# Reading a helical site with a nanobody: grease, charge and exposed backbone

The chemical problem here was a mixed surface. The target, Si:ch73-211l13.2 from Nothobranchius, offers its binder two helices and short stretches of loop, where oily side chains sit among several positive charges and a lone acid. A binder must cover the oil without stranding its own charges, and must decide what to set against all that positive character. The binder was a nanobody, a single antibody domain that makes contact mainly through three loops, CDR1, CDR2 and CDR3. Every structure and every outcome described here was computed; nothing was measured in a laboratory.

Target sequence: MEGTSASTTLDRKNISNTAPRKAGKARCKWTDDEVKAVERHLLHFITSCKVPDKKECDSCIQAELAALKGRDWVAVKYYIHNRILTLKRKMNK

Starting nanobody: EVQLVESGGGLVQTGDSLRLSCAASGSTSSILVMAWFRQAPGKQRELVARVFNPDSIKYADFAKVRFTISRDTAKQTVYLQMSSLRPEDTAVYYCAVADFDNKYWGQGTQVTVSS

Computed backbone of the complex, before any changes:
């Protein structure tokens, strides 16, 4: 009837090939220089289990422009949040 | 790299108190969180309490009233003050510490609470 086998195959290929991926996946891994930069300014947020706000993240980035040139404030906020969660999870079991 | 030395366990009676200590040595400057866990016979190891700093402490529900965790960051030592001990508190108590990359365990210290 309708060319369902060819259409189904192309749909599978298109779905796999066109699945949305955020441009920031290549930026998920943090370098040692980036980590040290964040630690110099924001470690106390991690030890206090508090997530920094935009102003606090921006201040860190401005102080560390060379190391953090590839990061915006959202990336820094998420990094701190994830580090807190990871440490908490380590200490749940 | 990090070595943990626990002390203060033992045999006590119901209603007694004990203070556990755990001193970290070695490459300790990066330690961010310290904790106590316990494992009773036939049970899974469970968190008792963990401390990042004095304002960032979590207790298990069974520990909230009777136990106090504290940390001396200068000595890299964590304490567990246990009060009003009960037979169900009988377990091996383990110290744990973590930095961003690693988690370290002590050898455990036995706490036995008799009736």
């Amino acid at each position: 009837m309708e060319g369902t086998s060819a259409s189904t195959t192309l749909d599978r290929k298109n779905i796999s090939n066109t699945a949305p991926r955020k441009a920031g996946k290549a930026r998920c891994k943090w370098t040692d220089d980036e980590v040290k930069a964040v630690e110099r300014h924001l470690l106390h947020f991690i030890t206090s289990c508090k997530v920094p706000d935009k102003k606090e993240c921006d201040s860190c980035i401005q102080a560390e422009l060379a190391a953090l040139k590839g990061r915006d404030w959202v990336a820094v906020k998420y990094y701190i949040h994830n580090r807190i969660l990871t440490l908490k999870r380590k200490m749940n079991k | 790299e990090v070595q943990l030395v626990e002390s203060g366990g033992g045999l006590v009676q119901t209603g007694d108190s004990l203070r556990l200590s755990c001193a970290a040595s070695g490459s300790t400057s990066s330690i961010l969180v310290m904790a106590w866990f316990r494992q009773a016979p036939g049970k899974q190891r469970e968190l008792v309490a963990r401390v990042f700093n004095p304002d960032s402490i979590k207790y298990a529900d069974f520990a909230k009233v009777r136990f106090t965790i504290s940390r001396d960051t200068a000595k890299q030592t964590v304490y567990l003050q246990m009060s009003s001990l009960r037979p169900e508190d009988t377990a091996v108590y383990y110290c744990a510490v973590a930095d961003f990359d690693n988690k370290y365990w002590g050898q455990g210290t036995q706490v036995t609470v008799s009736s």

Residues are numbered sequentially along each chain, not by an antibody scheme. On the target, the oily residues were Leu43, Ile46, Leu87 and Met91; the positive ones were Arg83, Lys88, Lys90 and Lys93; the acid was Glu39. In the starting model, the binder's Leu32 and Phe100 covered Leu87, with Phe100 also reaching Leu43, Ile46 and Arg83. Its Phe52 lay over Thr47, Cys49, Leu87 and Lys88. Its Lys103 side chain hydrogen-bonded to the target's backbone at Lys90 and Lys93. This was the first "current lead", and each candidate was compared with the lead of its moment.

1. The first candidate carried three substitutions: proline in place of Val33 in CDR1, and isoleucine in place of Ala98 and leucine in place of Asp101, both in CDR3. The binding call was much weakened relative to the current lead, which stayed as it was. Val33 and Ala98 had both rested on the target's Met91, while Asp101 only grazed Lys90. The model could not place the new version with confidence, so its contacts can't be read. Proline restricts the backbone, which may have disturbed CDR1, but the three changes were not separated.

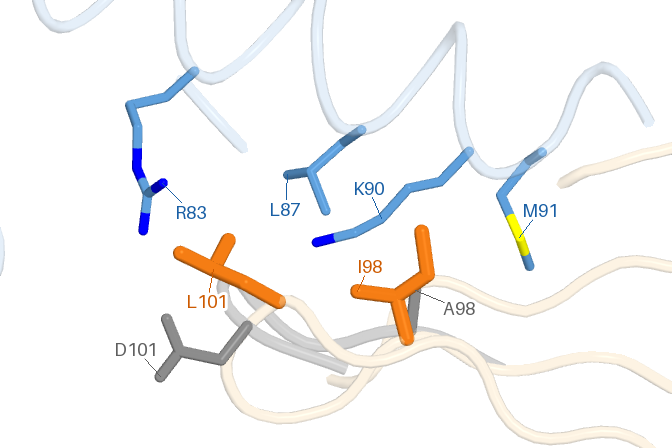
Isoleucine in place of Ala98 and leucine in place of Asp101, laid onto the earlier design's pose, near the target's Arg83, Leu87, Lys90 and Met91; old side chains are gray, new ones orange and target residues blue. These views use one predicted model apiece and draw its polar contacts as dashes; a bond that most other predictions lack is treated as absent in the text.

2. Next came a single substitution, tryptophan in place of Phe100 in CDR3. According to the prediction, it made the binder worse at holding the target, so Phe100 remained. The phenylalanine had covered target residues Leu43, Ile46, Arg83 and Leu87. The tryptophan kept Ile46 and Arg83, gained Glu39 and Tyr79, and hydrogen-bonded to Glu39, but it lost both leucines. Giving up oily contact for more polar neighbours probably cost more than it returned.

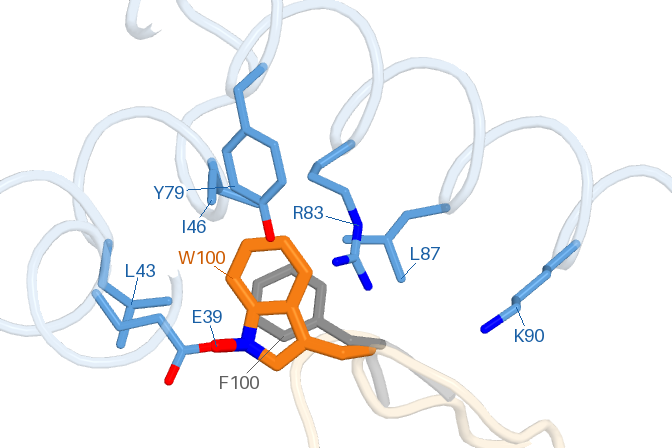
Tryptophan in place of Phe100, with the target's Glu39, Leu43, Ile46, Tyr79, Arg83, Leu87 and Lys90.

3. The third candidate paired isoleucine in place of Leu32 in CDR1 with methionine in place of Phe52 in CDR2. Introducing the pair gave a predicted decline in binding, and neither change was kept. Ile32 still touched the target's Leu87, as Leu32 had. Met52 held on to Cys49, Leu87 and Lys88 but lost Thr47, and the binder's Ser56 and Ala98 lost their packing against Ser48 and Met91. Losing the flat aromatic ring at 52 may have mattered, though the pair can't be split.

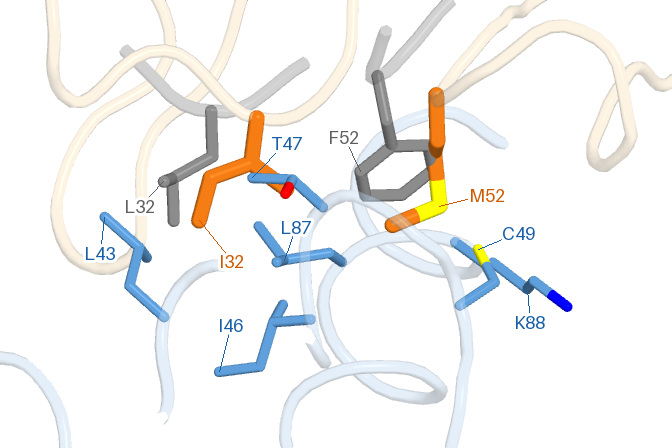
Methionine in place of Phe52 and isoleucine in place of Leu32, with the target's Leu43, Ile46, Thr47, Cys49, Leu87 and Lys88.

4. This candidate had one substitution, tryptophan in place of Lys103 in CDR3. The verdict was strongly destabilizing for predicted binding, and the lead kept its lysine. Lys103 had hydrogen-bonded to the target's backbone at Lys90 and Lys93 while lying against Lys90 and Met91. No trustworthy placement emerged for the tryptophan. A bulky aromatic group was probably a poor stand-in for a slender side chain rich in hydrogen bonds.

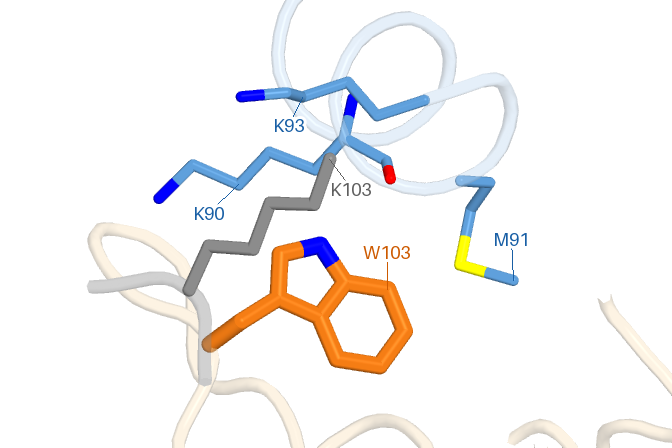
Tryptophan in place of Lys103, with the target's Lys90, Met91 and Lys93.

5. Three substitutions arrived together: serine in place of Asn53 and alanine in place of Ser56, both in CDR2, and aspartate in place of Phe100 in CDR3. The binding call was improved relative to the current lead, and all three were carried forward. Ser53 kept the hydrogen bond to the backbone of the target's Thr47 but lost the one to Ser48. Ala56 gave up a hydrogen bond and rested on Ser48 and Cys49. Asp100 surrendered most of the oily contact and formed a salt bridge with Arg83, despite lying near the like-charged Glu39. That opposite-charge pairing is a plausible source of the gain, but the trio was never separated.

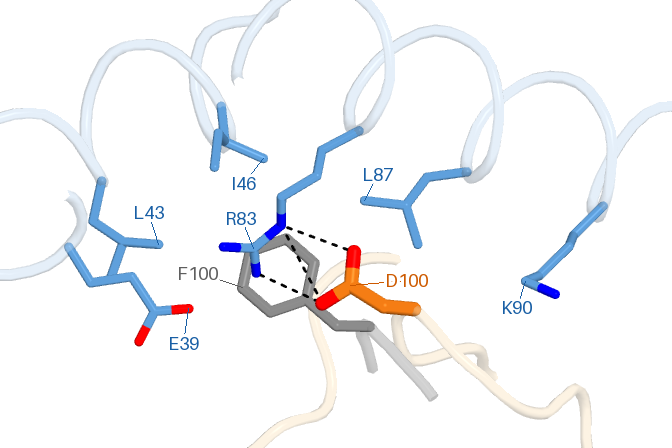
Aspartate in place of Phe100, with the target's Glu39, Leu43, Ile46, Arg83, Leu87 and Lys90.

6. From the new lead, the next candidate took glutamine in place of Leu32, asparagine in place of Ser53 and histidine in place of Asp100. According to the prediction, this made the binder far worse at holding the target, and the lead stood. Gln32 touched the target's Leu43 and Leu87 and hydrogen-bonded to Arg83. Asn53 kept its bond to the backbone of Thr47. His100 hydrogen-bonded to Tyr79 but no longer offered the negative charge that had paired with Arg83. The added hydrogen bonds evidently did not make up for what was lost, whichever substitution was to blame.

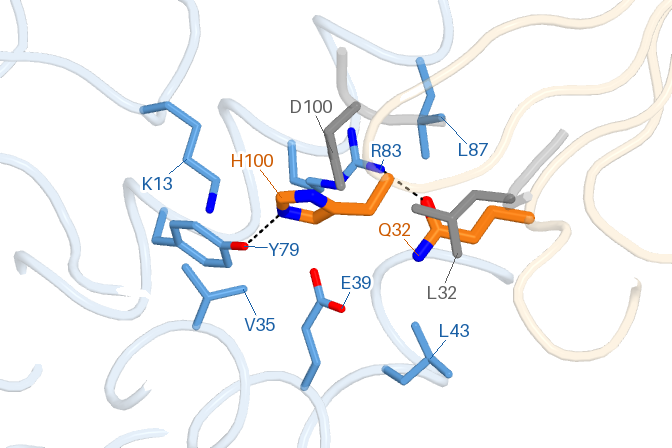
Histidine in place of Asp100 and glutamine in place of Leu32, with the target's Lys13, Val35, Glu39, Leu43, Tyr79, Arg83 and Leu87.

7. Here threonine stood in place of Ser53, asparagine in place of Ala98 and threonine in place of Asp101. Introducing them together gave a large predicted decline in binding, and none was adopted. In the lead, Ser53 hydrogen-bonded to the backbone of the target's Thr47, Ala98 rested on Lys90, and Asp101 sat just within reach of Lys90. The new complex could not be modelled reliably. Removing the negative charge of Asp101 near a lysine may have hurt, but that is only one of three candidates for blame.

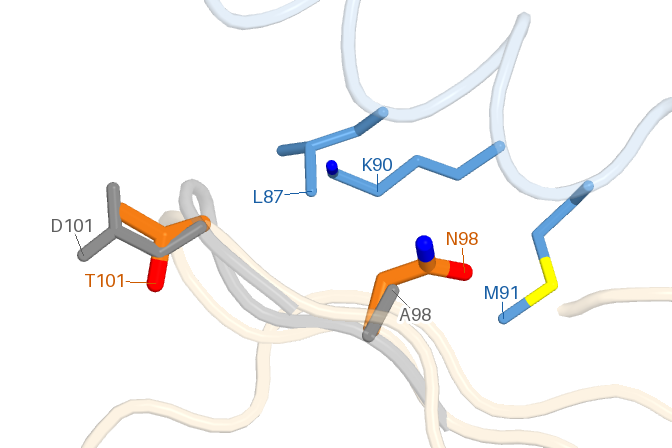
Asparagine in place of Ala98 and threonine in place of Asp101, laid onto the earlier design's pose, with the target's Leu87, Lys90 and Met91.

8. A single substitution followed, glutamate in place of Asp55 in CDR2. The verdict was stabilizing for predicted binding, and Glu55 joined the lead. The charge was unchanged and the side chain slightly longer. Before and after, residue 55 made only marginal contact with the target's Ser48, so the contacts do not explain the gain.

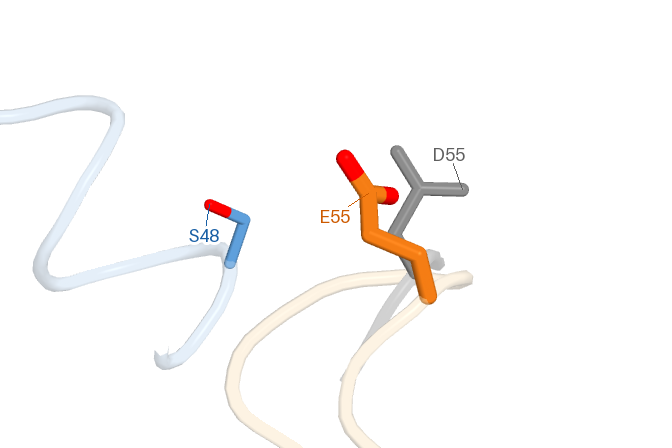
Glutamate in place of Asp55, with the target's Ser48.

9. The next candidate combined tyrosine in place of Phe52, arginine in place of Ser53 and tyrosine in place of Ala96, the last in CDR3. The binding call was severely weakened relative to the current lead, which was retained. Phe52 had covered the target's Thr47, Cys49, Leu87 and Lys88, and Ala96 had nestled against Met91. The model lost its confident placement. Arg53 and Tyr96 are much larger than the residues they replaced, so crowding is a reasonable suspicion.

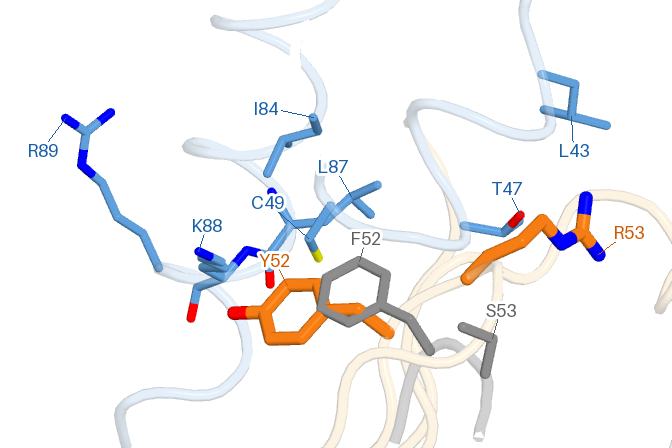
Tyrosine in place of Phe52 and arginine in place of Ser53, laid onto the earlier design's pose, with the target's Leu43, Thr47, Cys49, Ile84, Leu87, Lys88 and Arg89.

10. Two CDR2 substitutions came next: glutamate in place of Arg50 and methionine in place of Ala56. According to the prediction, they made the binder much worse at holding the target, and both were dropped. On paper, an acid at 50 should suit the target's Lys88, which sat near the like-charged Arg50. Yet Arg50 also packed against Lys88 and Met91, and Ala56 against Ser48 and Cys49. With no dependable pose, the contacts can't say why; the larger Met56 may have been harder to fit.

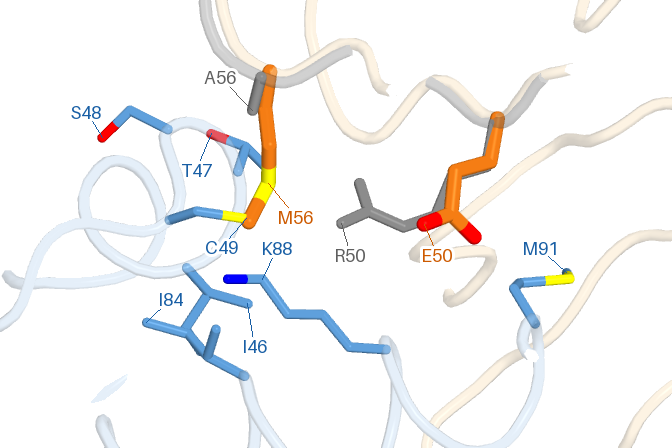
Methionine in place of Ala56 and glutamate in place of Arg50, laid onto the earlier design's pose, with the target's Ile46, Thr47, Ser48, Cys49, Ile84, Lys88 and Met91.

11. Still in CDR2, this candidate had histidine in place of Phe52 and serine in place of Glu55. Introducing the two gave a steep predicted decline in binding, so Phe52 and Glu55 stayed. His52 kept the target's Cys49 and Leu87 but lost Thr47 and Lys88. Ser55, like Glu55, only skimmed Ser48. Histidine is smaller and more polar than phenylalanine, which may explain the thinner coverage, though Ser55 can't be cleared.

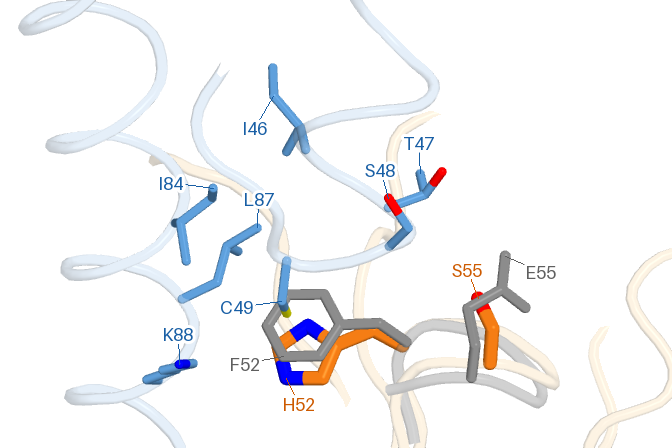
Histidine in place of Phe52 and serine in place of Glu55, with the target's Ile46, Thr47, Ser48, Cys49, Ile84, Leu87 and Lys88.

12. In CDR3, tryptophan took the place of Asp100 and glutamate the place of Lys103. The verdict was strongly destabilizing for predicted binding, and the lead was untouched. Trp100 touched the target's Glu39, Ile46 and Arg83 and hydrogen-bonded to Glu39, but the salt bridge with Arg83 was gone. Glu103 made a new salt bridge with Lys93 while losing the hydrogen bonds to the backbone of Lys90 and Lys93. One new charge pair probably could not repay those combined losses.

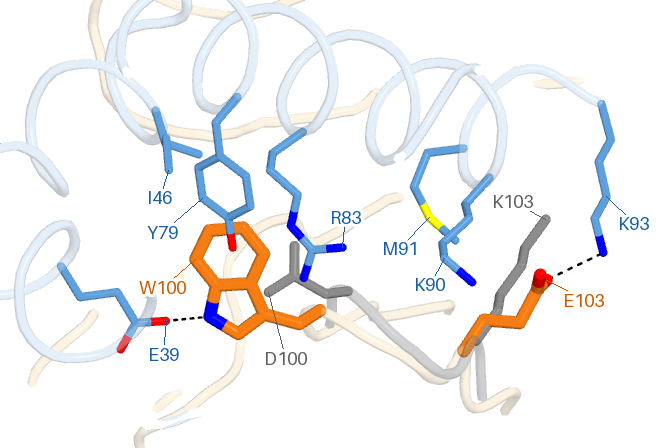
Tryptophan in place of Asp100 and glutamate in place of Lys103, with the target's Glu39, Ile46, Tyr79, Arg83, Lys90, Met91 and Lys93.

13. This candidate joined glycine in place of Ser30 in CDR1 with valine in place of Glu55 in CDR2. The binding call was improved relative to the current lead, and both substitutions were carried forward. Residue 30 had no steady contact with the target before or after. Val55, by contrast, packed against the target's Ser48, where Glu55 had made only passing contact. An uncharged, compact side chain may sit more easily there, but Gly30 could also have contributed.

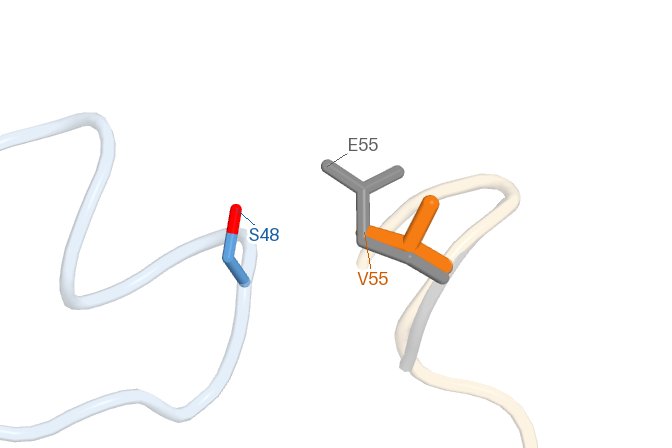
Valine in place of Glu55, with the target's Ser48.

14. Three substitutions followed: isoleucine in place of Leu32, lysine in place of Ala96 and glutamine in place of Asp100. According to the prediction, the binder became far worse at holding the target, and the lead did not change. Leu32 had rested on the target's Leu87, Ala96 on Met91, and Asp100 had been paired with Arg83. The resulting pose was too uncertain to interpret. Glutamine carries no charge and cannot form that salt bridge, a likely part of the loss.

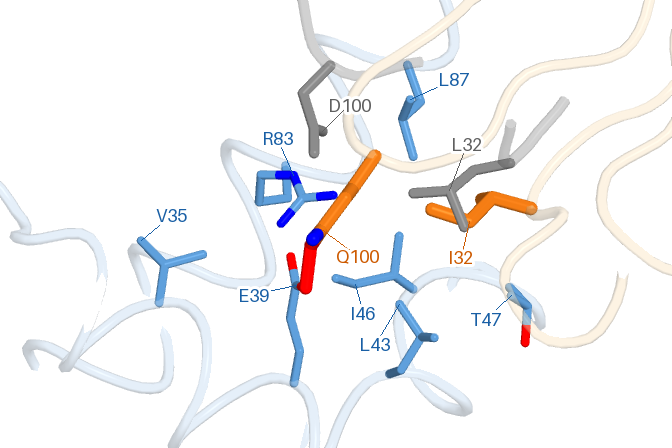
Isoleucine in place of Leu32 and glutamine in place of Asp100, with the target's Val35, Glu39, Leu43, Ile46, Thr47, Arg83 and Leu87.

15. Now phenylalanine stood in place of Val33, valine in place of Ala96 and glutamate in place of Asp100. Introducing all three gave a large predicted decline in binding, and the lead kept its original residues. Val33 had touched the target's Leu87 and Met91, and Ala96 had touched Met91. Glu100 preserved the negative charge, yet the model found no convincing arrangement. All three newcomers are larger than their predecessors, so lack of room is a fair guess.

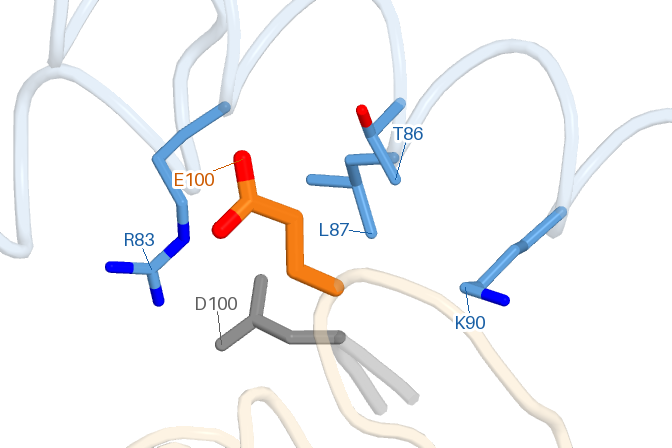
Glutamate in place of Asp100, with the target's Arg83, Thr86, Leu87 and Lys90.

16. The next candidate had valine in place of Ala35 in CDR1, with phenylalanine in place of Asp99 and tryptophan in place of Asp101 in CDR3. The verdict was strongly destabilizing for predicted binding, and none was kept. Ala35 had packed on the target's Met91, while Asp99 and Asp101 lay at the margin of Lys90. The model gave no pose worth reading in detail. Swapping two acids for large aromatics near a lysine probably removed favorable charge and added bulk.

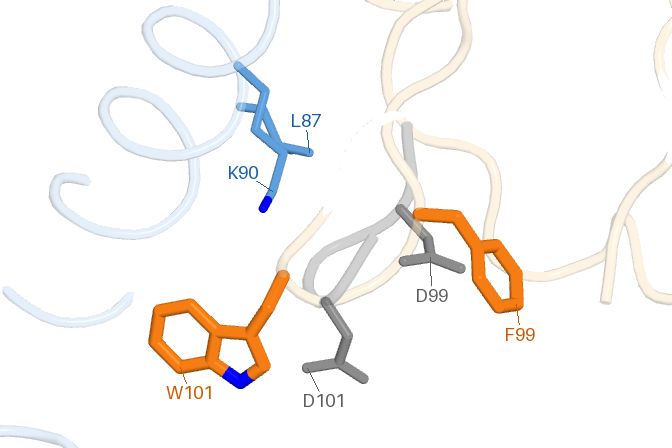
Tryptophan in place of Asp101 and phenylalanine in place of Asp99, laid onto the earlier design's pose, with the target's Leu87 and Lys90.

17. Here tyrosine came in place of Leu32 and leucine in place of Asp101. The binding call was weakened relative to the current lead, and both were set aside. Tyr32 actually gained contacts, reaching the target's Leu43, Ile46 and Leu87 and hydrogen-bonding to Arg83. Leu101 gained a hydrogen bond from its backbone to Lys90. Against that, Ser53 lost its packing on Thr47. These contacts do not account for the decline.

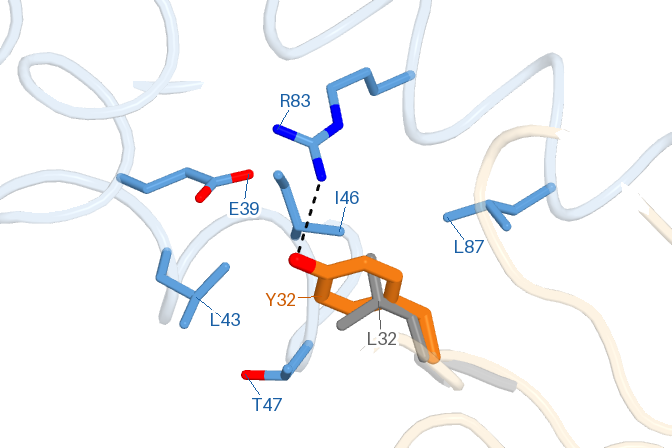
Tyrosine in place of Leu32, with the target's Glu39, Leu43, Ile46, Thr47, Arg83 and Leu87.

The overall best was therefore the candidate from paragraph 13, carrying Gly30, Ser53, Val55, Ala56 and Asp100. It was predicted to bind far better than the starting design, in a confidently modelled pose.

Final nanobody: EVQLVESGGGLVQTGDSLRLSCAASGSTSGILVMAWFRQAPGKQRELVARVFSPVAIKYADFAKVRFTISRDTAKQTVYLQMSSLRPEDTAVYYCAVADDDNKYWGQGTQVTVSS

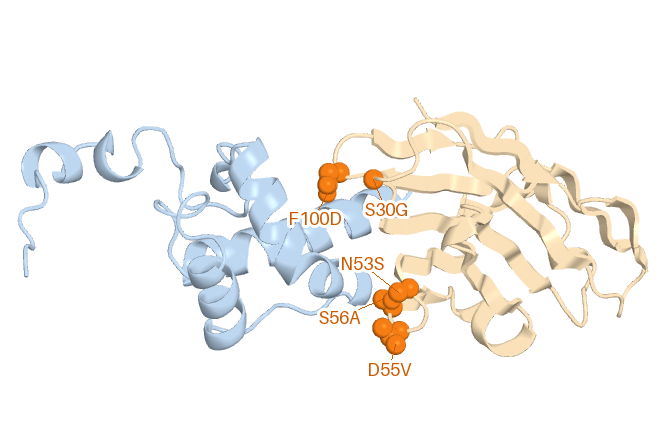
The whole final complex, with the target pale blue, the binder pale orange, and the side chains that differ from the start shown as orange spheres.

What, then, does this target want from a binder? The predictions favor oily side chains in two places: leucine at 32, against the target's Leu87, and phenylalanine at 52, across Thr47, Cys49, Leu87 and Lys88. Every replacement tried at either position fell short, though always in company. At 100 they favor a short acid, aspartate, facing Arg83. Histidine, tryptophan, glutamine and even the longer glutamate all came in candidates that fared far worse, so charge alone may not be enough.

At 103 they favor lysine, whose side chain hydrogen-bonds to the target's backbone at Lys90 and Lys93; tryptophan there, tested alone, was heavily penalized. Around Met91 and Lys90 they favor keeping valine at 33 and alanine at 35, 96 and 98, since candidates with other residues there all lost ground. Serine at 53 and alanine at 56 suit the stretch from Thr47 to Cys49, and valine at 55 sits well by Ser48, although each of these arrived in a group. Arginine at 50 and aspartate at 101 are also best left alone, on less certain evidence.

The things to avoid are bulk beside Met91, loss of the acid facing Arg83, and any trade of Lys103's backbone hydrogen bonds for a single new charge pair. More contacts did not reliably mean better predicted binding.